# Substitutions in an antibody Fv against an EthD domain-containing protein

The target was an EthD domain-containing protein from Pleosporales.

Target sequence: MAGGQVIVAYPRKEGYKFNKEYYLSTHMPLAAKHWKKHGMKSYTVTELSADGPYTYSVVIEFESAEGWGAAATDPNTKDVMEDVPNFSSEQPILISGGVISRETV

Starting Fv, with heavy (HC) and light (LC) chains each numbered sequentially: VH: EVQLVQSGAEVKKPGSSVKVSCKASGGTLSGYAVSWVRQAPGQGLEWMGVIDTFFGTTAYAQKFQGRVTITADESTSTAYMELSSLRSEDTAVYYCARGYKRKFSGSLAYWGQGTLVTVSS VL: NFMLTQPHSVSESPGKTVTISCTRSSGSLLFLFVQWYQQRPGSAPTTVIYEDNKRPSGVPDRFSGSIDSSSNSASLTISGLKTEDEADYYCQSTLNGTYHFVFGGGTKLTVL

Co-folded model of the target and the binder:
Amino acid sequence: MAGGQVIVAYPRKEGYKFNKEYYLSTHMPLAAKHWKKHGMKSYTVTELSADGPYTYSVVIEFESAEGWGAAATDPNTKDVMEDVPNFSSEQPILISGGVISRETV
Amino acid sequence: EVQLVQSGAEVKKPGSSVKVSCKASGGTLSGYAVSWVRQAPGQGLEWMGVIDTFFGTTAYAQKFQGRVTITADESTSTAYMELSSLRSEDTAVYYCARGYKRKFSGSLAYWGQGTLVTVSS
Amino acid sequence: NFMLTQPHSVSESPGKTVTISCTRSSGSLLFLFVQWYQQRPGSAPTTVIYEDNKRPSGVPDRFSGSIDSSSNSASLTISGLKTEDEADYYCQSTLNGTYHFVFGGGTKLTVL
Repeated sequence: MAGGQVIVAYPRKEGYKFNKEYYLSTHMPLAAKHWKKHGMKSYTVTELSADGPYTYSVVIEFESAEGWGAAATDPNTKDVMEDVPNFSSEQPILISGGVISRETV
Repeated sequence: EVQLVQSGAEVKKPGSSVKVSCKASGGTLSGYAVSWVRQAPGQGLEWMGVIDTFFGTTAYAQKFQGRVTITADESTSTAYMELSSLRSEDTAVYYCARGYKRKFSGSLAYWGQGTLVTVSS
Repeated sequence: NFMLTQPHSVSESPGKTVTISCTRSSGSLLFLFVQWYQQRPGSAPTTVIYEDNKRPSGVPDRFSGSIDSSSNSASLTISGLKTEDEADYYCQSTLNGTYHFVFGGGTKLTVL
């Protein structure tokens, strides 16, 4: 069963600010509200190690890679993107792709 | 309905500072972002900076970095913009503006009436 | 950073329709909202369109906004032009993921 994955990561820059309570309680629910119809299934937020180049990340699972394509062109996605300054001083990177393997060990 | 009322016009000498106030009535500035925008005579709108009272942060346009300070007093629903080291080219009408929603949004809903600051010797 | 380019002036007769363009110099408008402000001489700006195509309460429905992703531009369309529509019009957007506002240079609308 093929799926899609989107990875969003916020750069670590001296003096950065990130409001994780807002991100978890408001921003990610906003994204889920608009992207559920495009097959968004779940998301995992990680507070990243302090010695790395990023501060926070989210991995978003979609039913298919095409689901992210539809989400990316949805006019409501502008609301999600415009919300970034409300929790992050830094503009994130966004990468995406099709899932080629999912295993449990 | 929110109204933004700004302090009156000022005449300043080069090298001095000006502090313009922007008070909300019929609403609040608490939890909102307030931007400052200026307009020199015969010129367009120029964004100066913002205070985001939800995040507790400020951001300034690069052109004004180091000369502008934007603050807010939530108890009086008043935002302030202070511009230092004034020059003749700082002669302009200064506007405050607040968005439609709490938190930052990329739109401005309510504009103050403007404050003329004239810099002349 | 990017620029928003508007024509310096446009004119049209009362009762007719005018469209004012706003073109982004680099990068896509796909993830950016565009706002439009009206400014009559001697007055503060007022918002006529926000979030691409929404009208604030009190703005007549003859004002409309649109986005054309193929030309990477936004448009303000005013139908049924009235002499009171004579004003300067500014488009505005933000740099995505930041607080930074970007205004177009403004368009003087003359109603002849």

All structures and binding outcomes were computed predictions, with no measurements behind them.

## LC L29→N

LC L29→N was expected to weaken the complex. The CDR-L1 leucine had only grazed target K78, yet the asparagine candidate could not be placed reliably. The contacts did not explain this; the leucine may have supported the loop's shape.

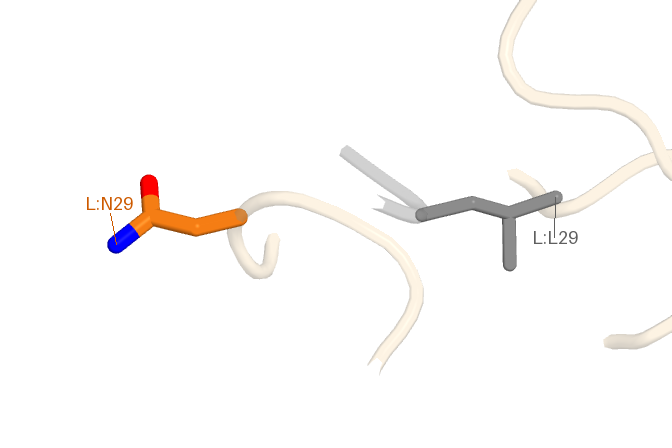
LC L29→N overlaid on the parent pose, with the old side chain gray and the new orange; target residues, blue in other close-ups, were too distant to draw. In every panel, a dashed line is a polar contact in that particular model; the text follows the consensus of the predictions, so the two can differ.

## HC F55→V

In the model, HC F55→V seemed not to matter for binding. The CDR-H2 phenylalanine had rested against target N19, N86 and F87, whereas valine reached only N86. The ring's wider coverage apparently added little, and the parent sequence was retained.

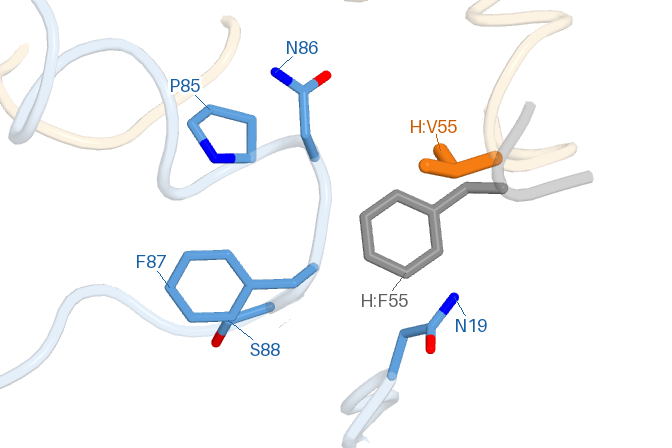
HC F55→V beside target N19, P85, N86, F87 and S88.

## LC Y99→S

Predicted affinity after LC Y99→S turned out much higher. Serine gave up the CDR-L3 tyrosine's hydrogen bond to the target P85 backbone but still lay against that proline. Elsewhere, HC F54 gained contact with target N86, HC F104 with target E82 and LC T98 with target Q91, while HC F55 left target N19. Removing the bulky ring may have let the surrounding loops settle more favorably. This candidate became the parent sequence.

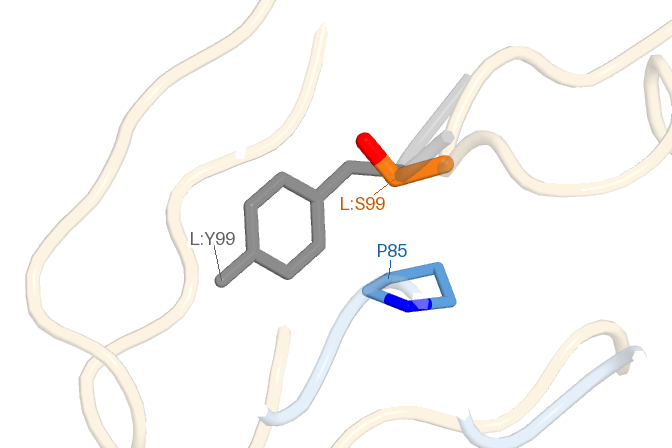
LC Y99→S beside target P85.

## LC G97→F

The predicted effect of LC G97→F was much weaker binding. The CDR-L3 glycine had lightly touched target M81, V84, P85 and Q91, and no dependable complex emerged with phenylalanine. The site probably lacked room for a ring, or needed a backbone conformation suited to glycine.

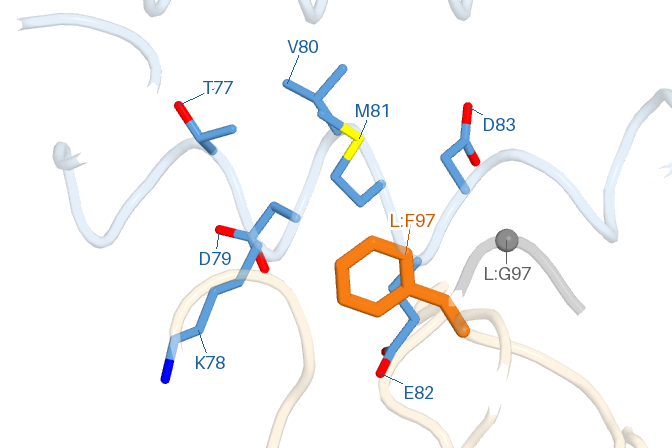
LC G97→F overlaid on the parent pose, with target residues T77 through D83.

## LC T98→G

LC T98→G was expected to weaken the complex greatly. Threonine had leaned on Q91 in a target loop, and the glycine candidate's placement was uncertain. Removing the side chain may have both sacrificed that contact and loosened CDR-L3.

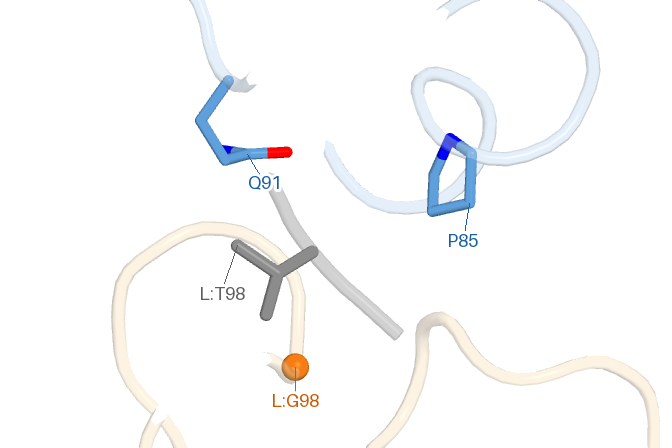
LC T98→G near target P85 and Q91.

## HC F104→L

HC F104→L seemed to hurt modelled binding severely. The CDR-H3 phenylalanine had covered target E82 and P85 while its backbone hydrogen-bonded to target N86. Leucine yielded no reliable arrangement, suggesting that a broad, flat ring suited this helical surface better than a branched side chain.

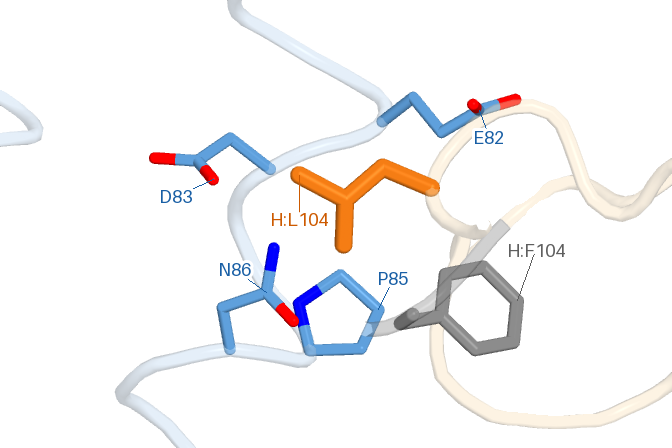
HC F104→L overlaid on the parent pose, with target E82, D83, P85 and N86.

## HC K103→L

Computed affinity following HC K103→L was far lower. Leucine preserved the CDR-H3 lysine's packing against target Y22 and N86 but could not reproduce its hydrogen bond to Y22. A backbone hydrogen bond from HC G56 to target K17 also disappeared. Packing alone therefore appeared insufficient at this position.

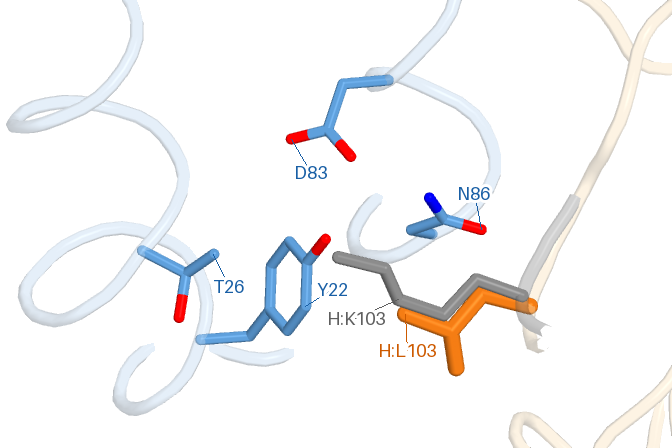
HC K103→L among target Y22, T26, D83 and N86.

## HC K103→V

The expected consequence of HC K103→V was much weaker binding, and the candidate could not be positioned with confidence. Valine lacked both the lysine's reach toward target Y22 and N86 and its amino group. Together with the leucine result, this pointed to a need for a long side chain with a polar tip.

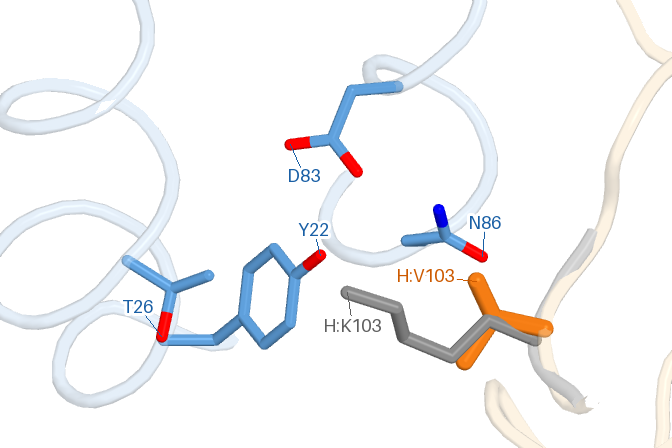
HC K103→V overlaid on the parent pose, with target Y22, T26, D83 and N86.

## LC F33→Y

LC F33→Y was expected to strengthen the complex greatly. The CDR-L1 phenylalanine had lain against target K78, D79 and E82. Tyrosine no longer packed against E82, but kept the other contacts and hydrogen-bonded to D79. Its hydroxyl plausibly suited this charged patch by giving the carboxylate a partner while preserving the ring. The substitution was carried forward.

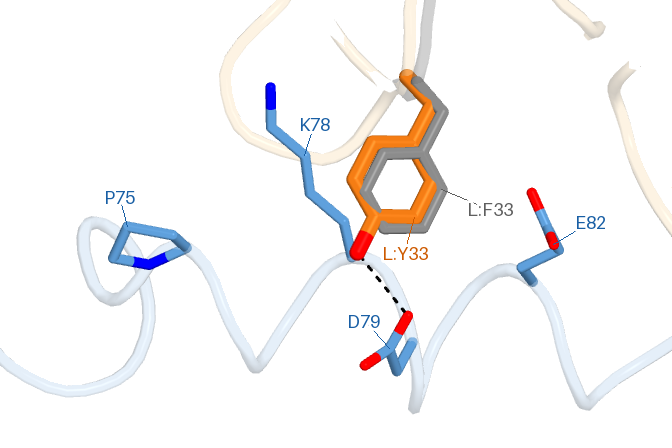
LC F33→Y beside target P75, K78, D79 and E82.

## HC D52→N

HC D52→N seemed to help predicted binding. The CDR-H2 aspartate had scarcely reached target P85 and N86, whereas asparagine hydrogen-bonded to N86 and to the P85 backbone. The gain probably arose because an amide can donate hydrogen bonds, which a similarly sized carboxylate cannot. This substitution joined the parent sequence.

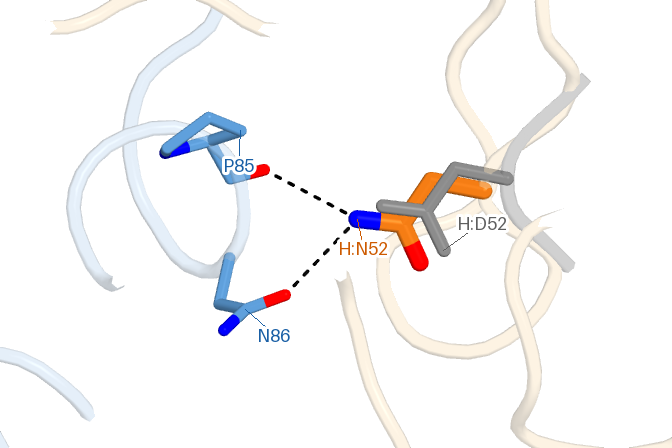
HC D52→N beside target P85 and N86.

## LC S99→Y

Modelled affinity after the reversion LC S99→Y turned out much lower. Tyrosine kept the contact with target P85 and regained the hydrogen bond to its backbone, but LC L30 lost contact with target A72. As in the earlier comparison, the bond apparently did not repay the cost of accommodating the ring.

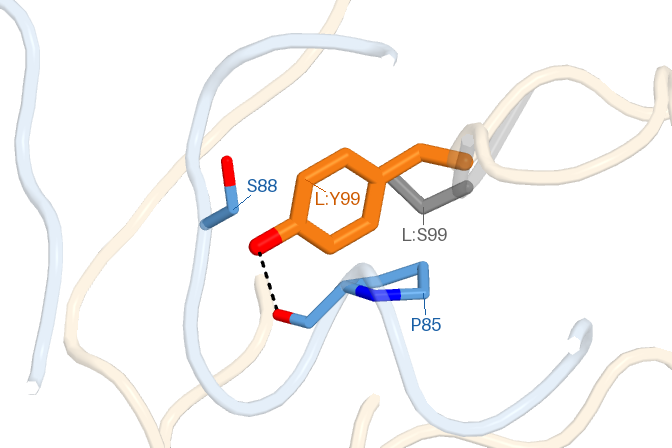
LC S99→Y near target P85 and S88.

## LC D52→N

The computed effect of LC D52→N was weaker binding. The CDR-L2 aspartate's salt bridge with target K78 gave way to a marginal contact. LC L30 also left target A72, and LC F31 left target T77 and M81, although LC N96 gained contact with M81. Unlike at HC position 52, the aspartate here faced a lysine, so its charge was probably useful.

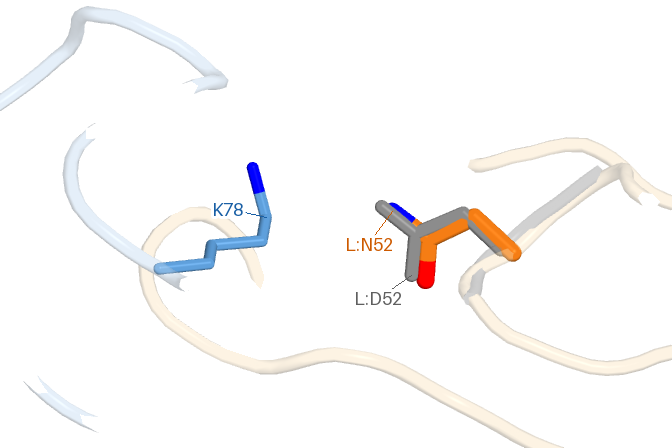
LC D52→N opposite target K78.

## HC S105→G

HC S105→G was predicted to weaken the complex substantially. Serine had only brushed target E82, yet no trustworthy binding geometry was obtained with glycine. So slight a contact did not explain the loss; added flexibility in CDR-H3 was a possible cause.

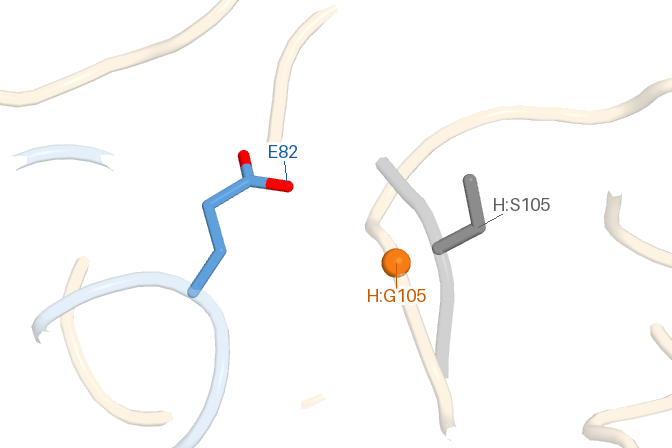
HC S105→G near target E82.

## HC F104→L in the updated parent sequence

With LC Y33 and HC N52 present, HC F104→L again seemed to hurt predicted binding severely. This time a complex was resolved in the model: leucine retained contact with target P85 and the backbone hydrogen bond to target N86, but missed target E82. The ring's value may have lain in spanning E82 and P85 together.

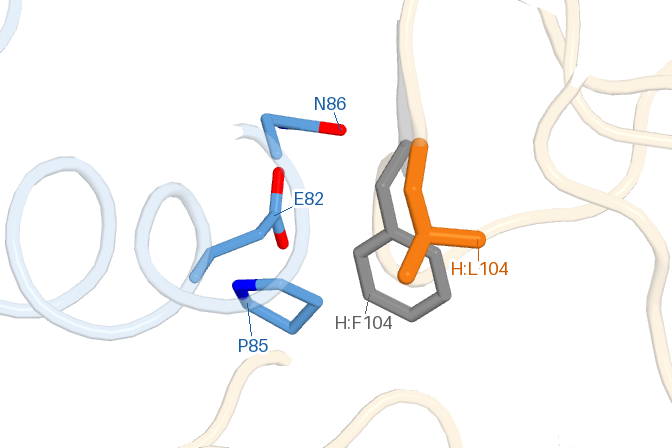
HC F104→L beside target E82, P85 and N86.

## HC S105→H

Predicted affinity following HC S105→H was essentially unchanged. Histidine turned a glancing contact with target E82 into a hydrogen bond, and LC Y33 gained packing there. However, HC K101 lost its salt bridge to the same glutamate, and LC L30 left target A72. The gains and losses may have cancelled, and serine was retained.

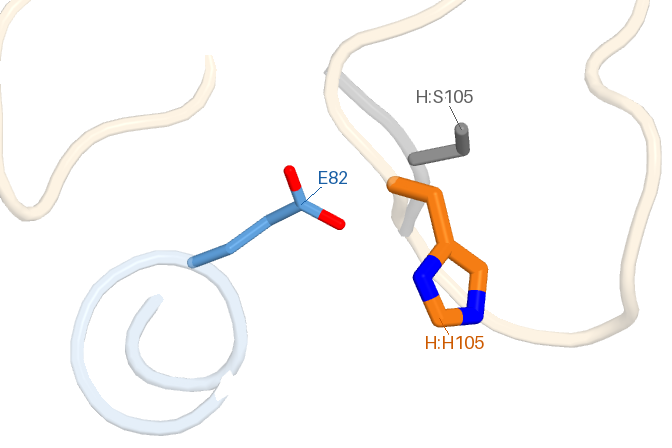
HC S105→H beside target E82.

## HC G106→L

The modelled effect of HC G106→L was weaker binding. The backbone hydrogen bond to target E82 survived, and both the leucine and LC Y33 gained packing against that residue, but LC S99 lost contact with target P85. Hydrophobic bulk beside the glutamate may have disturbed the neighboring fit.

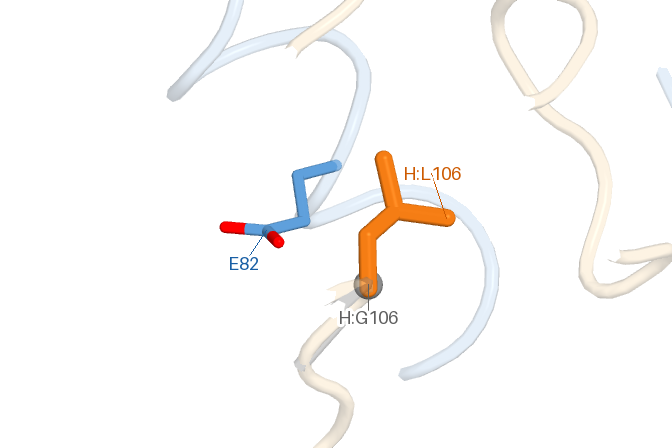
HC G106→L beside target E82.

## LC L32→K

LC L32→K was expected to weaken the complex. The backbone hydrogen bond to target K78 persisted, while LC L30 lost contact with target A72. A positive charge near the target lysine may have been unfavorable, or leucine may have helped organize CDR-L1.

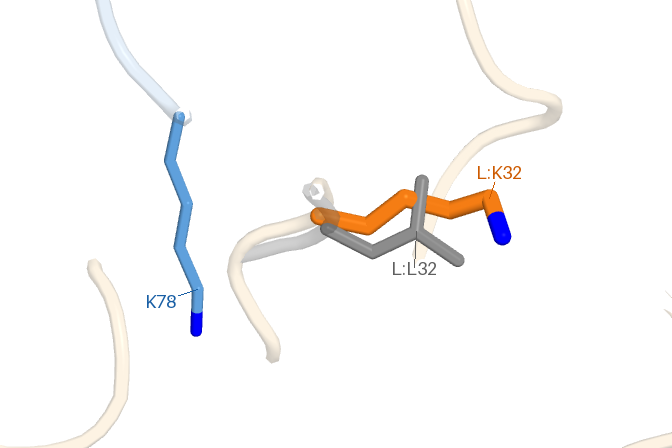
LC L32→K beside target K78.

## Combined substitutions: HC D52→N, LC F33→Y and LC Y99→S

The best candidate overall carried these three substitutions. Its interface was modelled with confidence, and its predicted binding was far stronger than that of the starting Fv.

Final sequence: VH: EVQLVQSGAEVKKPGSSVKVSCKASGGTLSGYAVSWVRQAPGQGLEWMGVINTFFGTTAYAQKFQGRVTITADESTSTAYMELSSLRSEDTAVYYCARGYKRKFSGSLAYWGQGTLVTVSS VL: NFMLTQPHSVSESPGKTVTISCTRSSGSLLFLYVQWYQQRPGSAPTTVIYEDNKRPSGVPDRFSGSIDSSSNSASLTISGLKTEDEADYYCQSTLNGTSHFVFGGGTKLTVL

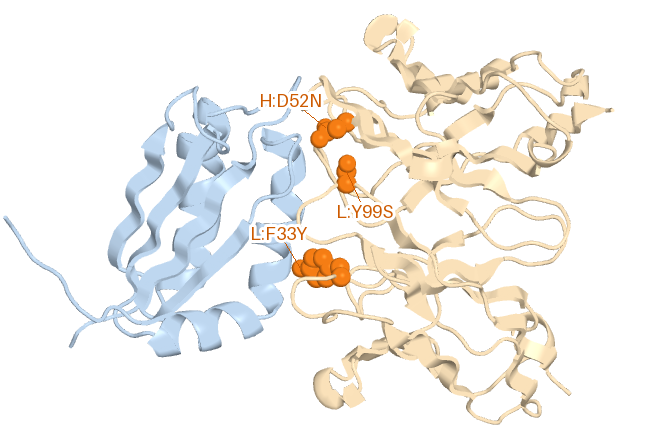
The final complex, with the target pale blue, the Fv pale orange, and HC N52, LC Y33 and LC S99 as orange spheres.

The predictions favored polar groups matched to specific partners on a largely helical site: asparagine at HC 52 for target P85 and N86, tyrosine at LC 33 for target D79, aspartate at LC 52 for target K78, and lysine at HC 103 for target Y22. They also favored an aromatic ring at HC 104 across target E82 and P85, threonine at LC 98 against target Q91, and small residues at LC 97, LC 99 and HC 106.

Valine at HC 55 and histidine at HC 105 were tolerated without predicted benefit. The predictions argued against glycine at LC 98 or HC 105, aliphatic replacements at HC 103 or 104, and the polar replacements tried for LC L29 and L32. Bulk at the small positions was disfavored even when it supplied an extra hydrogen bond or packing contact.